Student: What surface does this antibody Fv cover on its target, a gammaproteobacterial holo-[acyl-carrier-protein] synthase?

Target: MVIKGVGIDLVENKRIKRLYDTYGLKFASKILGTAELNEFNKSNDKIGYLSKRFASKEALSKAIGIGLYREGLSPKLIEITHNDNGKPYFKENAILKNVMKKYLVNSFSLSISDTSDYSTAVVISE

Starting design: VH: EVQLVESGGGLVQPGGSLRLSCAASGFTFSDSWMHWVRQAPGKGLEWVGAINPRYGGTNYADSVKGRFTISADTSKNTAYLQMNSLRAEDTAVYYCARSIYIPAGFSFDYWGQGTLVTVSS VL: DIQMTQSPSSLSASVGDRVTITCRASQVIDDDLAWYQQKPGKAPKLLIYAADTLQSGVPSRFSGSGSGTDFTLTISSLQPEDFATYYCQQIYNELTTFGQGTKVEIK

The predicted pose of the binder on its target:
């Protein structure tokens, strides 16, 4: 197992709040896929949800070495879900699998952390 | 009040260089993508490139890639367009514009008034 | 690159007419489309974003519709100040592109 890349992203929550306050669900739907939007609508912390998802998807693009919206890596097409223990992971849909194959990435590891002011994510590609 | 003010346009010979500035005010500069858009005389709009001042990432149209460089100075709330190896077809009014940060940009909601660049012998 | 094709390239109309301008993307762009108005010697002005959402301060006679690849800008009752060139723009990916423009002239 060889680490192919490491991506990290740090997001200021109040910046996400300003965008959400201005554009509402139109903004959220650019970041979130369908399953994530359903969770978001039920969430008590909408800004924290958005901030962590955006940071995670940015970190993923950095761990691959390409920017979001390149090679089909639109944030809404990259969904994050959780296993039974609550650990977050990226759902490997056809789009993500194609990018993984092209860039010789076998797996991702995702870790997310936040405060009231900031959200951060780290992604390791192997 | 959001304002974008371009400067630095002028007459330049082919093969020459020119640097344009876009001074921004009335908003948090790092919350937006800053874009350059040009319009040749009598022609339509052509996107040139963009910078995310917060993270420093840049994107360029193929027509200018390798010749133009976009940068930003967040302490001065200013974006720059460095144009090298200029050609006659680069003659245009150059606008700066902003969009919200997320690439889901809801469009360019504020534009400067433009600065004219003429590339001629 | 995503190509944006506007129709028509120009049109002549009278005050009070209903005007429709179309924009077609070369691939699916969801609702990541904006419409701009530009008068001679002026910077473009945002009219519609997200295909159908009216920018603040834009008169309600302007409306946008469509999703996917086919989009429409409608001016329900043309006013003297609406004679201008109109551009669509896709913002779906990092290499945003504009349509070639539609000039609306006085008949």
């Amino acid at each position: 197992m060889v680490i192919k890349g490491v991506g990290i992203d740090l997001v200021e929550n109040k910046r996400i709040k300003r965008l959400y306050d201005t554009y509402g669900l139109k903004f959220a739907s650019k970041i979130l896929g369908t399953a994530e939007l359903n969770e978001f609508n039920k969430s008590n912390d909408k800004i924290g949800y958005l901030s962590k998802r955006f940071a995670s998807k940015e970190a993923l693009s950095k761990a691959i070495g390409i920017g979001l919206y390149r090679e089909g890596l639109s944030p809404k097409l990259i969904e994050i879900t959780h296993n039974d223990n609550g650990k977050p992971y990226f759902k490997e849909n056809a789009i993500l699998k194609n990018v993984m194959k092209k860039y010789l990435v076998n797996s991702f590891s995702l870790s997310i952390s936040d405060t009231s002011d900031y959200s951060t994510a780290v992604v390791i590609s192997e | 009040e959001v304002q974008l003010v371009e400067s630095g346009g002028g007459l330049v010979q082919p093969g020459g260089s020119l640097r344009l500035s876009c001074a921004a005010s009335g908003f948090t500069f790092s919350d937006s993508w800053m874009h350059w858009v040009r319009q040749a005389p009598g022609k339509g709009l052509e996107w040139v490139g963009a910078i995310n001042p917060r993270y420093g990432g840049t994107n360029y149209a193929d027509s200018v890639k390798g010749r133009f460089t976009i940068s930003a100075d967040t302490s001065k709330n200013t974006a720059y367009l460095q144009m090298n190896s200029l050609r006659a077809e680069d003659t245009a009014v150059y606008y700066c514009a902003r969009s919200i940060y997320i690439p889901a940009g809801f469009s360019f909601d504020y534009w400067g008034q433009g600065t004219l660049v003429t590339v001629s012998s | 690159d995503i190509q944006m094709t506007q129709s028509p390239s120009s049109l002549s109309a009278s005050v009070g007419d209903r005007v429709t301008i179309t924009c077609r993307a070369s691939q699916v762009i969801d609702d990541d489309l904006a419409w701009y108005q530009q008068k001679p010697g002026k910077a473009p002005k945002l009219l519609i974003y997200a295909a159908d959402t009216l920018q603040s301060g834009v008169p309600s006679r302007f409306s946008g519709s469509g999703s996917g690849t086919d989009f429409t800008l409608t001016i329900s009752s043309l006013q003297p100040e609406d004679f201008a060139t109109y551009y669509c723009q896709q913002i779906y990916n990092e290499l945003t592109t504009f349509g070639q423009g539609t000039k609306v002239e006085i008949k």

Tutor: A mostly helical patch, where L19, Y23, F27, I31, F54 and the loop residue Y69 lie among the basic R15, R18, K26, K30, R70 and K76. Binder residues carry the label heavy or light, numbered sequentially along each chain; unlabelled residues are the target's. Structures and binding changes alike come from a computer model's assessment of each mutant, not from measurement.

Student: What do heavy A104G and light T96V do?

Tutor: Together they are predicted to be very damaging. Heavy A104, in CDR-H3, only grazes K30 and Y69, and light T96 makes no lasting contact. The mutant cannot be placed reliably, and those sparse contacts don't explain why.

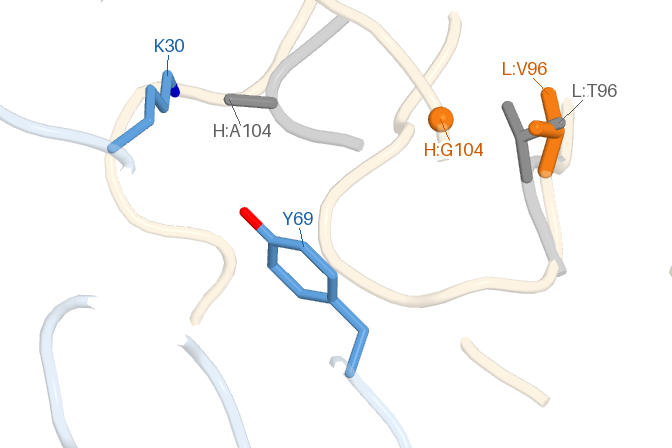
Heavy A104G and light T96V overlaid on the parent's pose near K30 and Y69, with old side chains gray, new ones orange and target residues blue. Here and below, any dashes link polar atoms that lie close in one sampled model; only those that persist from model to model count as bonds in the text.

Student: And heavy I102L and A104E with light D31K?

Tutor: This mutant is predicted to bind far worse, with no trustworthy placement. In the parent, heavy I102 rests against F27, I31 and F54, and light D31 pairs with K26 and K30. Putting lysine beside lysines is a plausible cause, though not an isolated one.

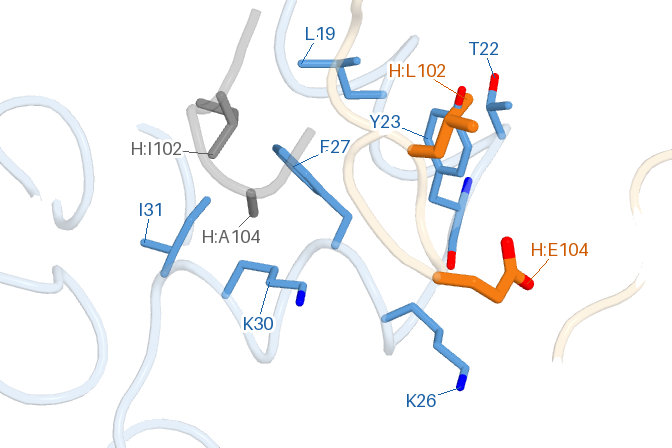
Heavy I102L and A104E overlaid on the parent's pose near F27, K30 and I31.

Student: How about heavy D109F?

Tutor: It is predicted to be tolerated, with no real change. Phenylalanine leans on Y23, which aspartate only brushed, and heavy W33 and N59 reach Y69. These additions bring no evident benefit, so the parent stays.

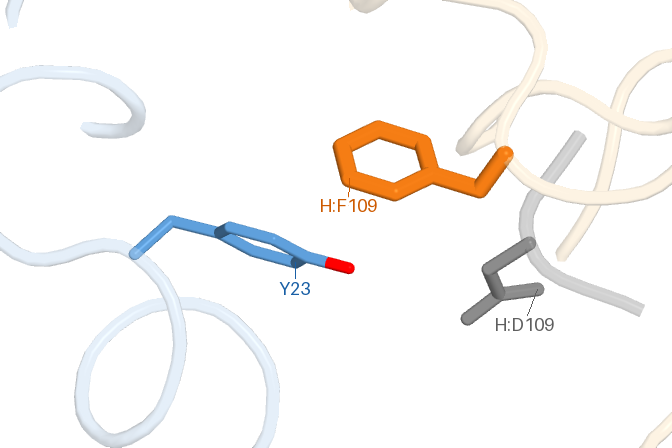
Heavy D109F beside Y23.

Student: What about heavy D31N and P103N with light D31N?

Tutor: Much worse binding is predicted, and the binder's position becomes uncertain. Heavy D31 forms salt bridges to R15 and R18, and light D31 to K26 and K30, which neutral asparagine cannot reproduce. Replacing heavy P103, which lies against Y69, may also contribute.

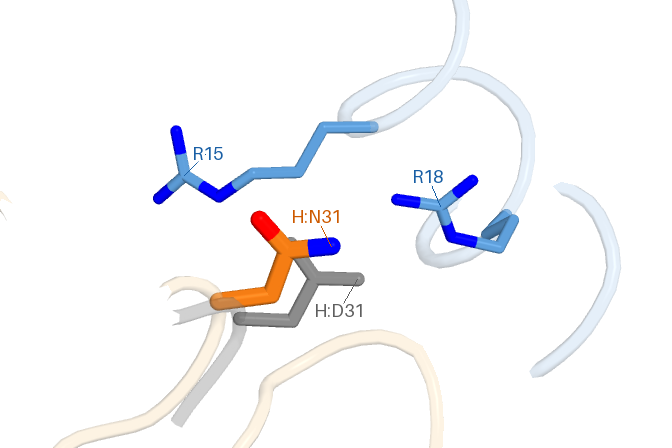
Heavy D31N overlaid on the parent's pose near R15 and R18.

Student: And heavy A104L?

Tutor: That is predicted to be advantageous, and it becomes the parent. Leucine settles against Y69, which alanine hardly reached, and heavy I102 picks up L19. The longer nonpolar side chain probably covers the ring better.

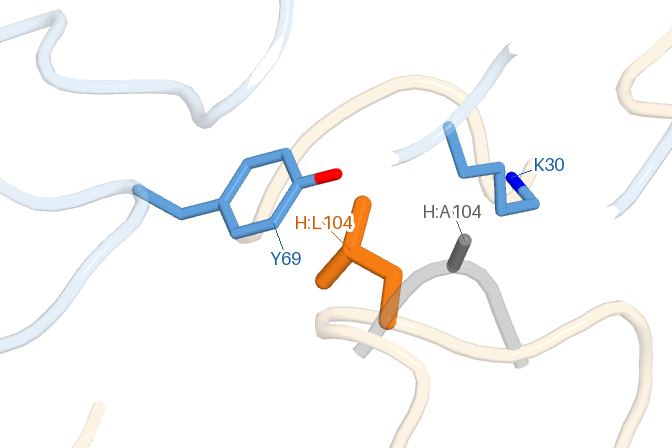
Heavy A104L near K30 and Y69.

Student: What follows from heavy L104F and F106Q with light D32N?

Tutor: The combination is predicted to be severely damaging, leaving no dependable structure. It alters the leucine against Y69, removes the ring nestled among Y23, K26, F27 and K30, and neutralizes a salt-bridge partner of K30. Any of these could matter.

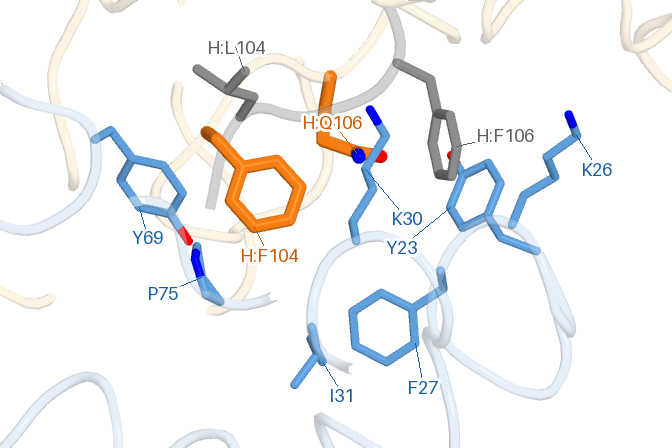
Heavy L104F and F106Q near Y23, K26, F27, K30 and Y69.

Student: What about heavy Y101K, I102L and S107G?

Tutor: This mutant is predicted to bind better and becomes the parent. At heavy 102, isoleucine's contacts with L19 and F27 give way to leucine's with I31, F54, E58, L68, Y69 and P75. Heavy 101 gives up hydrogen bonds to R15 and E58 and packing against F54 and E58, leaving lysine near the like-charged R15. Heavy 107 stays clear of the target, while light E94 gains a salt bridge to R70. Leucine's fit in this largely nonpolar pocket may outweigh the losses, but no mutation is isolated.

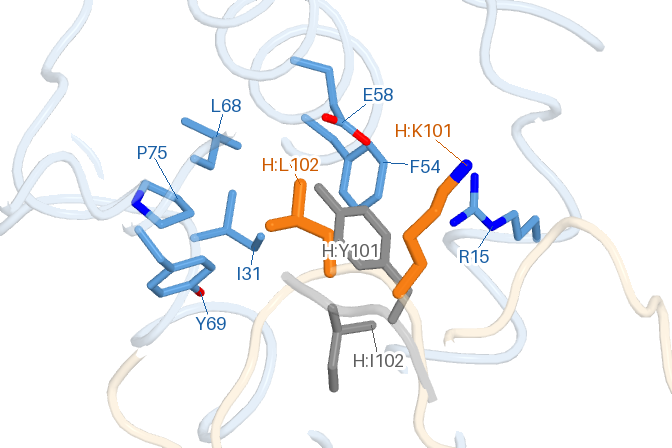
Heavy I102L and Y101K among R15, I31, F54, E58, L68, Y69 and P75.

Student: And heavy T58A and L104T with light T53W?

Tutor: They are predicted to be highly damaging, and no convincing complex emerges. Heavy T58 and light T53 only skim R70 and K26, respectively, whereas heavy L104 meets Y69 through packing and a backbone hydrogen bond. Shortening it could hurt, as could tryptophan's bulk.

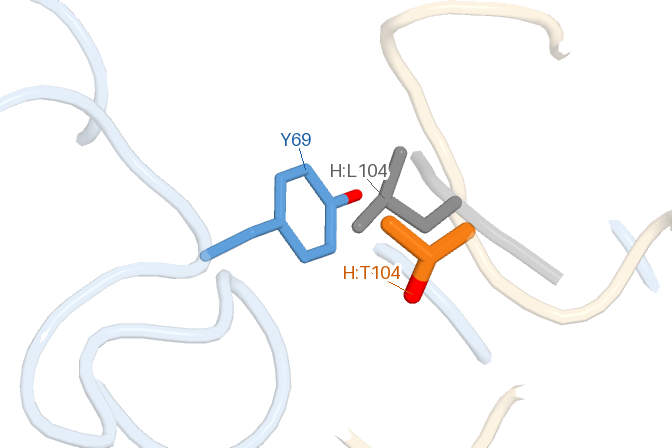
Heavy L104T beside Y69.

Student: How do heavy N52D and L104A fare?

Tutor: The pair is predicted to bind far worse. Heavy 52 has no stable contact either way. Alanine keeps both interactions with Y69, but heavy L102 loses E58 and heavy P103 loses I31. Perhaps leucine helps seat the whole loop.

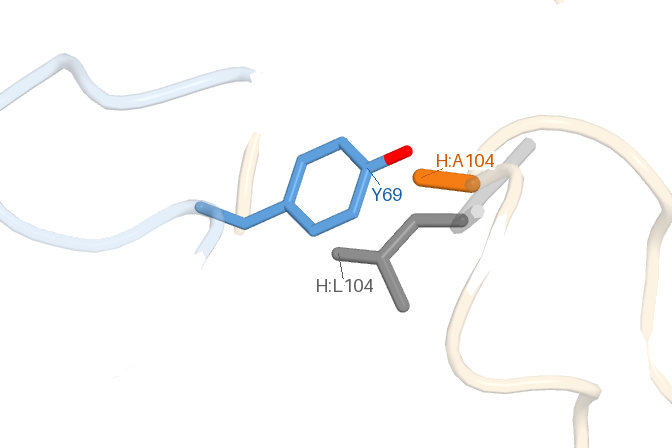
Heavy L104A beside Y69.

Student: What about heavy N59D, in CDR-H2?

Tutor: It is predicted to be damaging, although a hydrogen bond to R70 becomes a salt bridge. The contacts don't explain this; possibly another acid adds little when light E94 already pairs with R70.

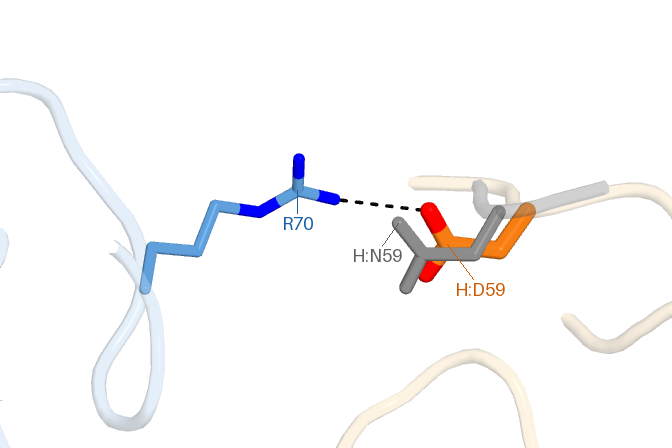
Heavy N59D beside R70.

Student: And heavy P103N and L104N with light D52E?

Tutor: Binding is predicted to be much worse, with the arrangement unresolved. Light D52E keeps the charge that pairs with K26, so suspicion falls more on the asparagines, which replace nonpolar residues facing F27, K30, I31 and Y69.

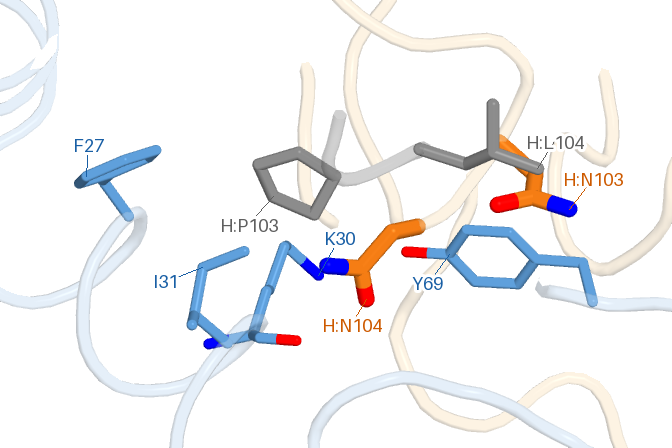
Heavy P103N and L104N overlaid on the parent's pose near F27, K30, I31 and Y69.

Student: What does heavy P103I do?

Tutor: It is predicted to bind worse. Isoleucine keeps F27 and K30 but loses I31, and heavy L102 shifts from E58, L68 and Y69 toward R15 and L19. Proline's compact, rigid ring may hold its neighbor in the pocket.

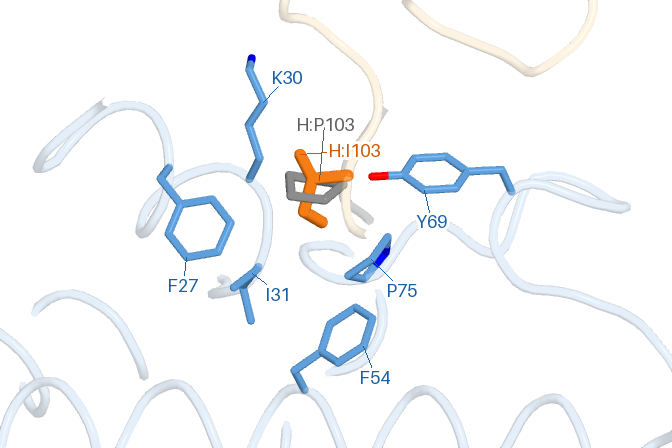
Heavy P103I near F27, K30, I31 and Y69.

Student: How about heavy D31E with N52D?

Tutor: This pair is predicted to be advantageous and is carried forward. In the parent, the CDR-H1 aspartate bridges only to R15; the longer glutamate reaches R18 too, despite approaching the acidic E12. Heavy K101 also stops crowding R15. Heavy D52 makes no lasting contact, so extra reach is the likelier explanation, though the mutations aren't separated.

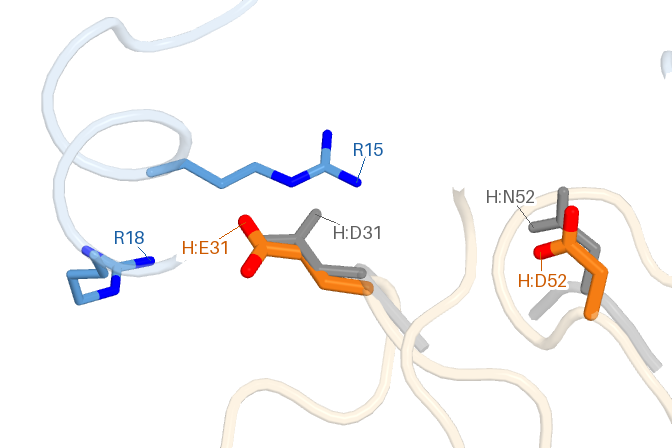
Heavy D31E and N52D, with R15 and R18.

Student: And heavy P103F?

Tutor: It is predicted to be strongly damaging. Phenylalanine keeps only F27, losing K30 and I31, and heavy L102 again leaves E58, L68 and Y69. Being hydrophobic seems insufficient here without proline's shape.

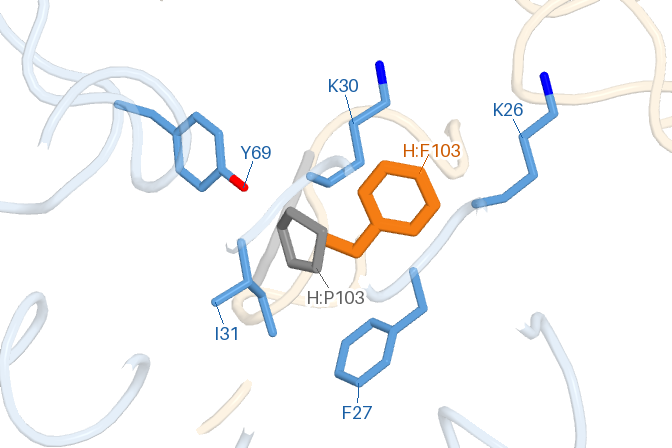
Heavy P103F near F27, K30, I31 and Y69.

Student: What about heavy N59D, P103Q and D109F?

Tutor: The mutant is predicted to bind far worse. Glutamine abandons proline's site to touch L19 and hydrogen-bond to Y23, both of which heavy I100 loses. Heavy D59 bridges to R70, heavy F109 only grazes Y23, and heavy E31 loses R18. CDR-H3 appears displaced, though heavy N59D, unfavorable alone, may share the blame.

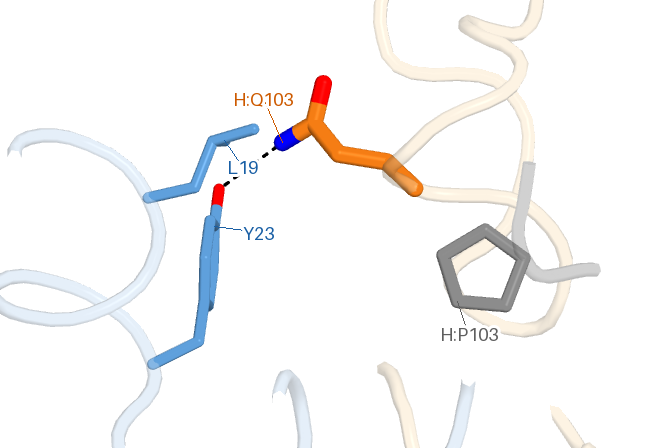
Heavy P103Q near L19 and Y23, with the parent overlaid on the new pose.

Student: And heavy Y55L?

Tutor: It is predicted to be tolerated, with binding about level, so the parent stays. Tyrosine lies against K62 and hydrogen-bonds to it, while leucine scarcely reaches it, suggesting that this contact is dispensable.

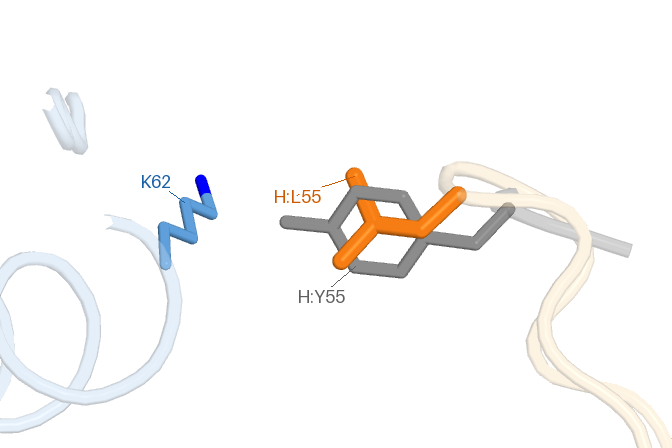
Heavy Y55L beside K62.

Student: What does heavy G105D do?

Tutor: Far worse binding is predicted. Like glycine, aspartate only brushes K30, forming no salt bridge. Heavy P103 gains F54 and heavy L104 gains K30, but heavy L102 loses I31, E58 and L68. The loop may need glycine's small size or backbone freedom.

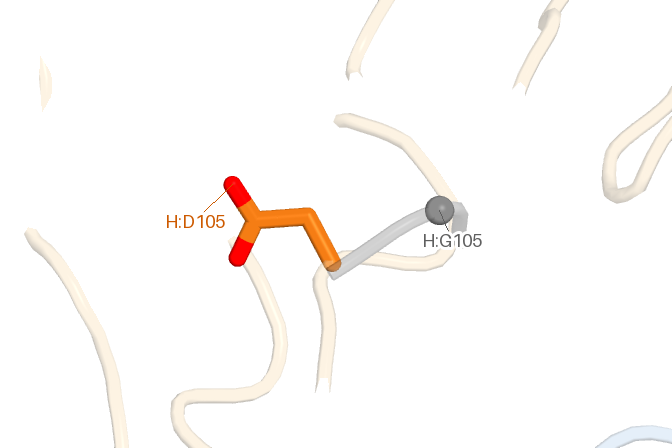
Heavy G105D, with the parent overlaid on the new pose.

Student: Which design comes out best overall?

Tutor: The one carrying heavy D31E, N52D, Y101K, I102L, A104L and S107G. It is predicted to bind far better than the start, with a confidently modelled interface.

Final design: VH: EVQLVESGGGLVQPGGSLRLSCAASGFTFSESWMHWVRQAPGKGLEWVGAIDPRYGGTNYADSVKGRFTISADTSKNTAYLQMNSLRAEDTAVYYCARSIKLPLGFGFDYWGQGTLVTVSS VL: DIQMTQSPSSLSASVGDRVTITCRASQVIDDDLAWYQQKPGKAPKLLIYAADTLQSGVPSRFSGSGSGTDFTLTISSLQPEDFATYYCQQIYNELTTFGQGTKVEIK

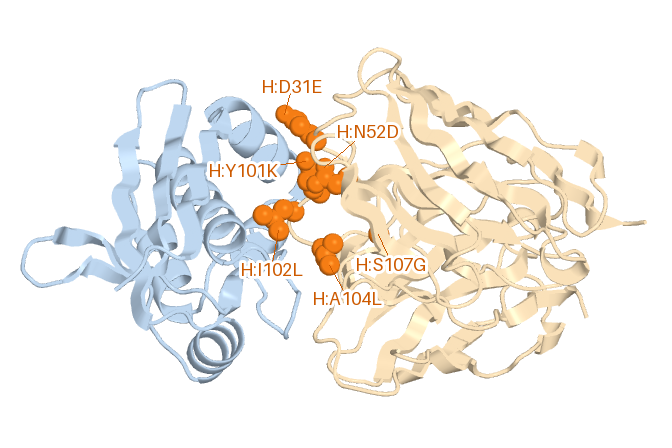
The final complex, with the target pale blue, the binder pale orange and side chains that differ from the start as orange spheres.

Student: So what does this target want from a binder?

Tutor: The predictions favor a precisely shaped, nonpolar CDR-H3: leucine at heavy 102 among I31, F54 and L68, proline at heavy 103 against F27 and I31, leucine at heavy 104 on Y69, and glycine at heavy 105. Heavy I100 and F106 cover the surface around Y23, though neither is varied alone.

Around that core, they favor acids facing basic residues: heavy E31 at R15 and R18, light D31, D32 and D52 at K26 and K30, light D30 at K76 and light E94 at R70, although their individual contributions remain unknown. Heavy 55 and 109 show some latitude.

They disfavor replacing the proline, shrinking heavy L104, stripping the existing acids, or adding aspartate at heavy 59 or 105. Above all, they count against mutations that pull heavy L102 from its pocket, even when new contacts appear elsewhere.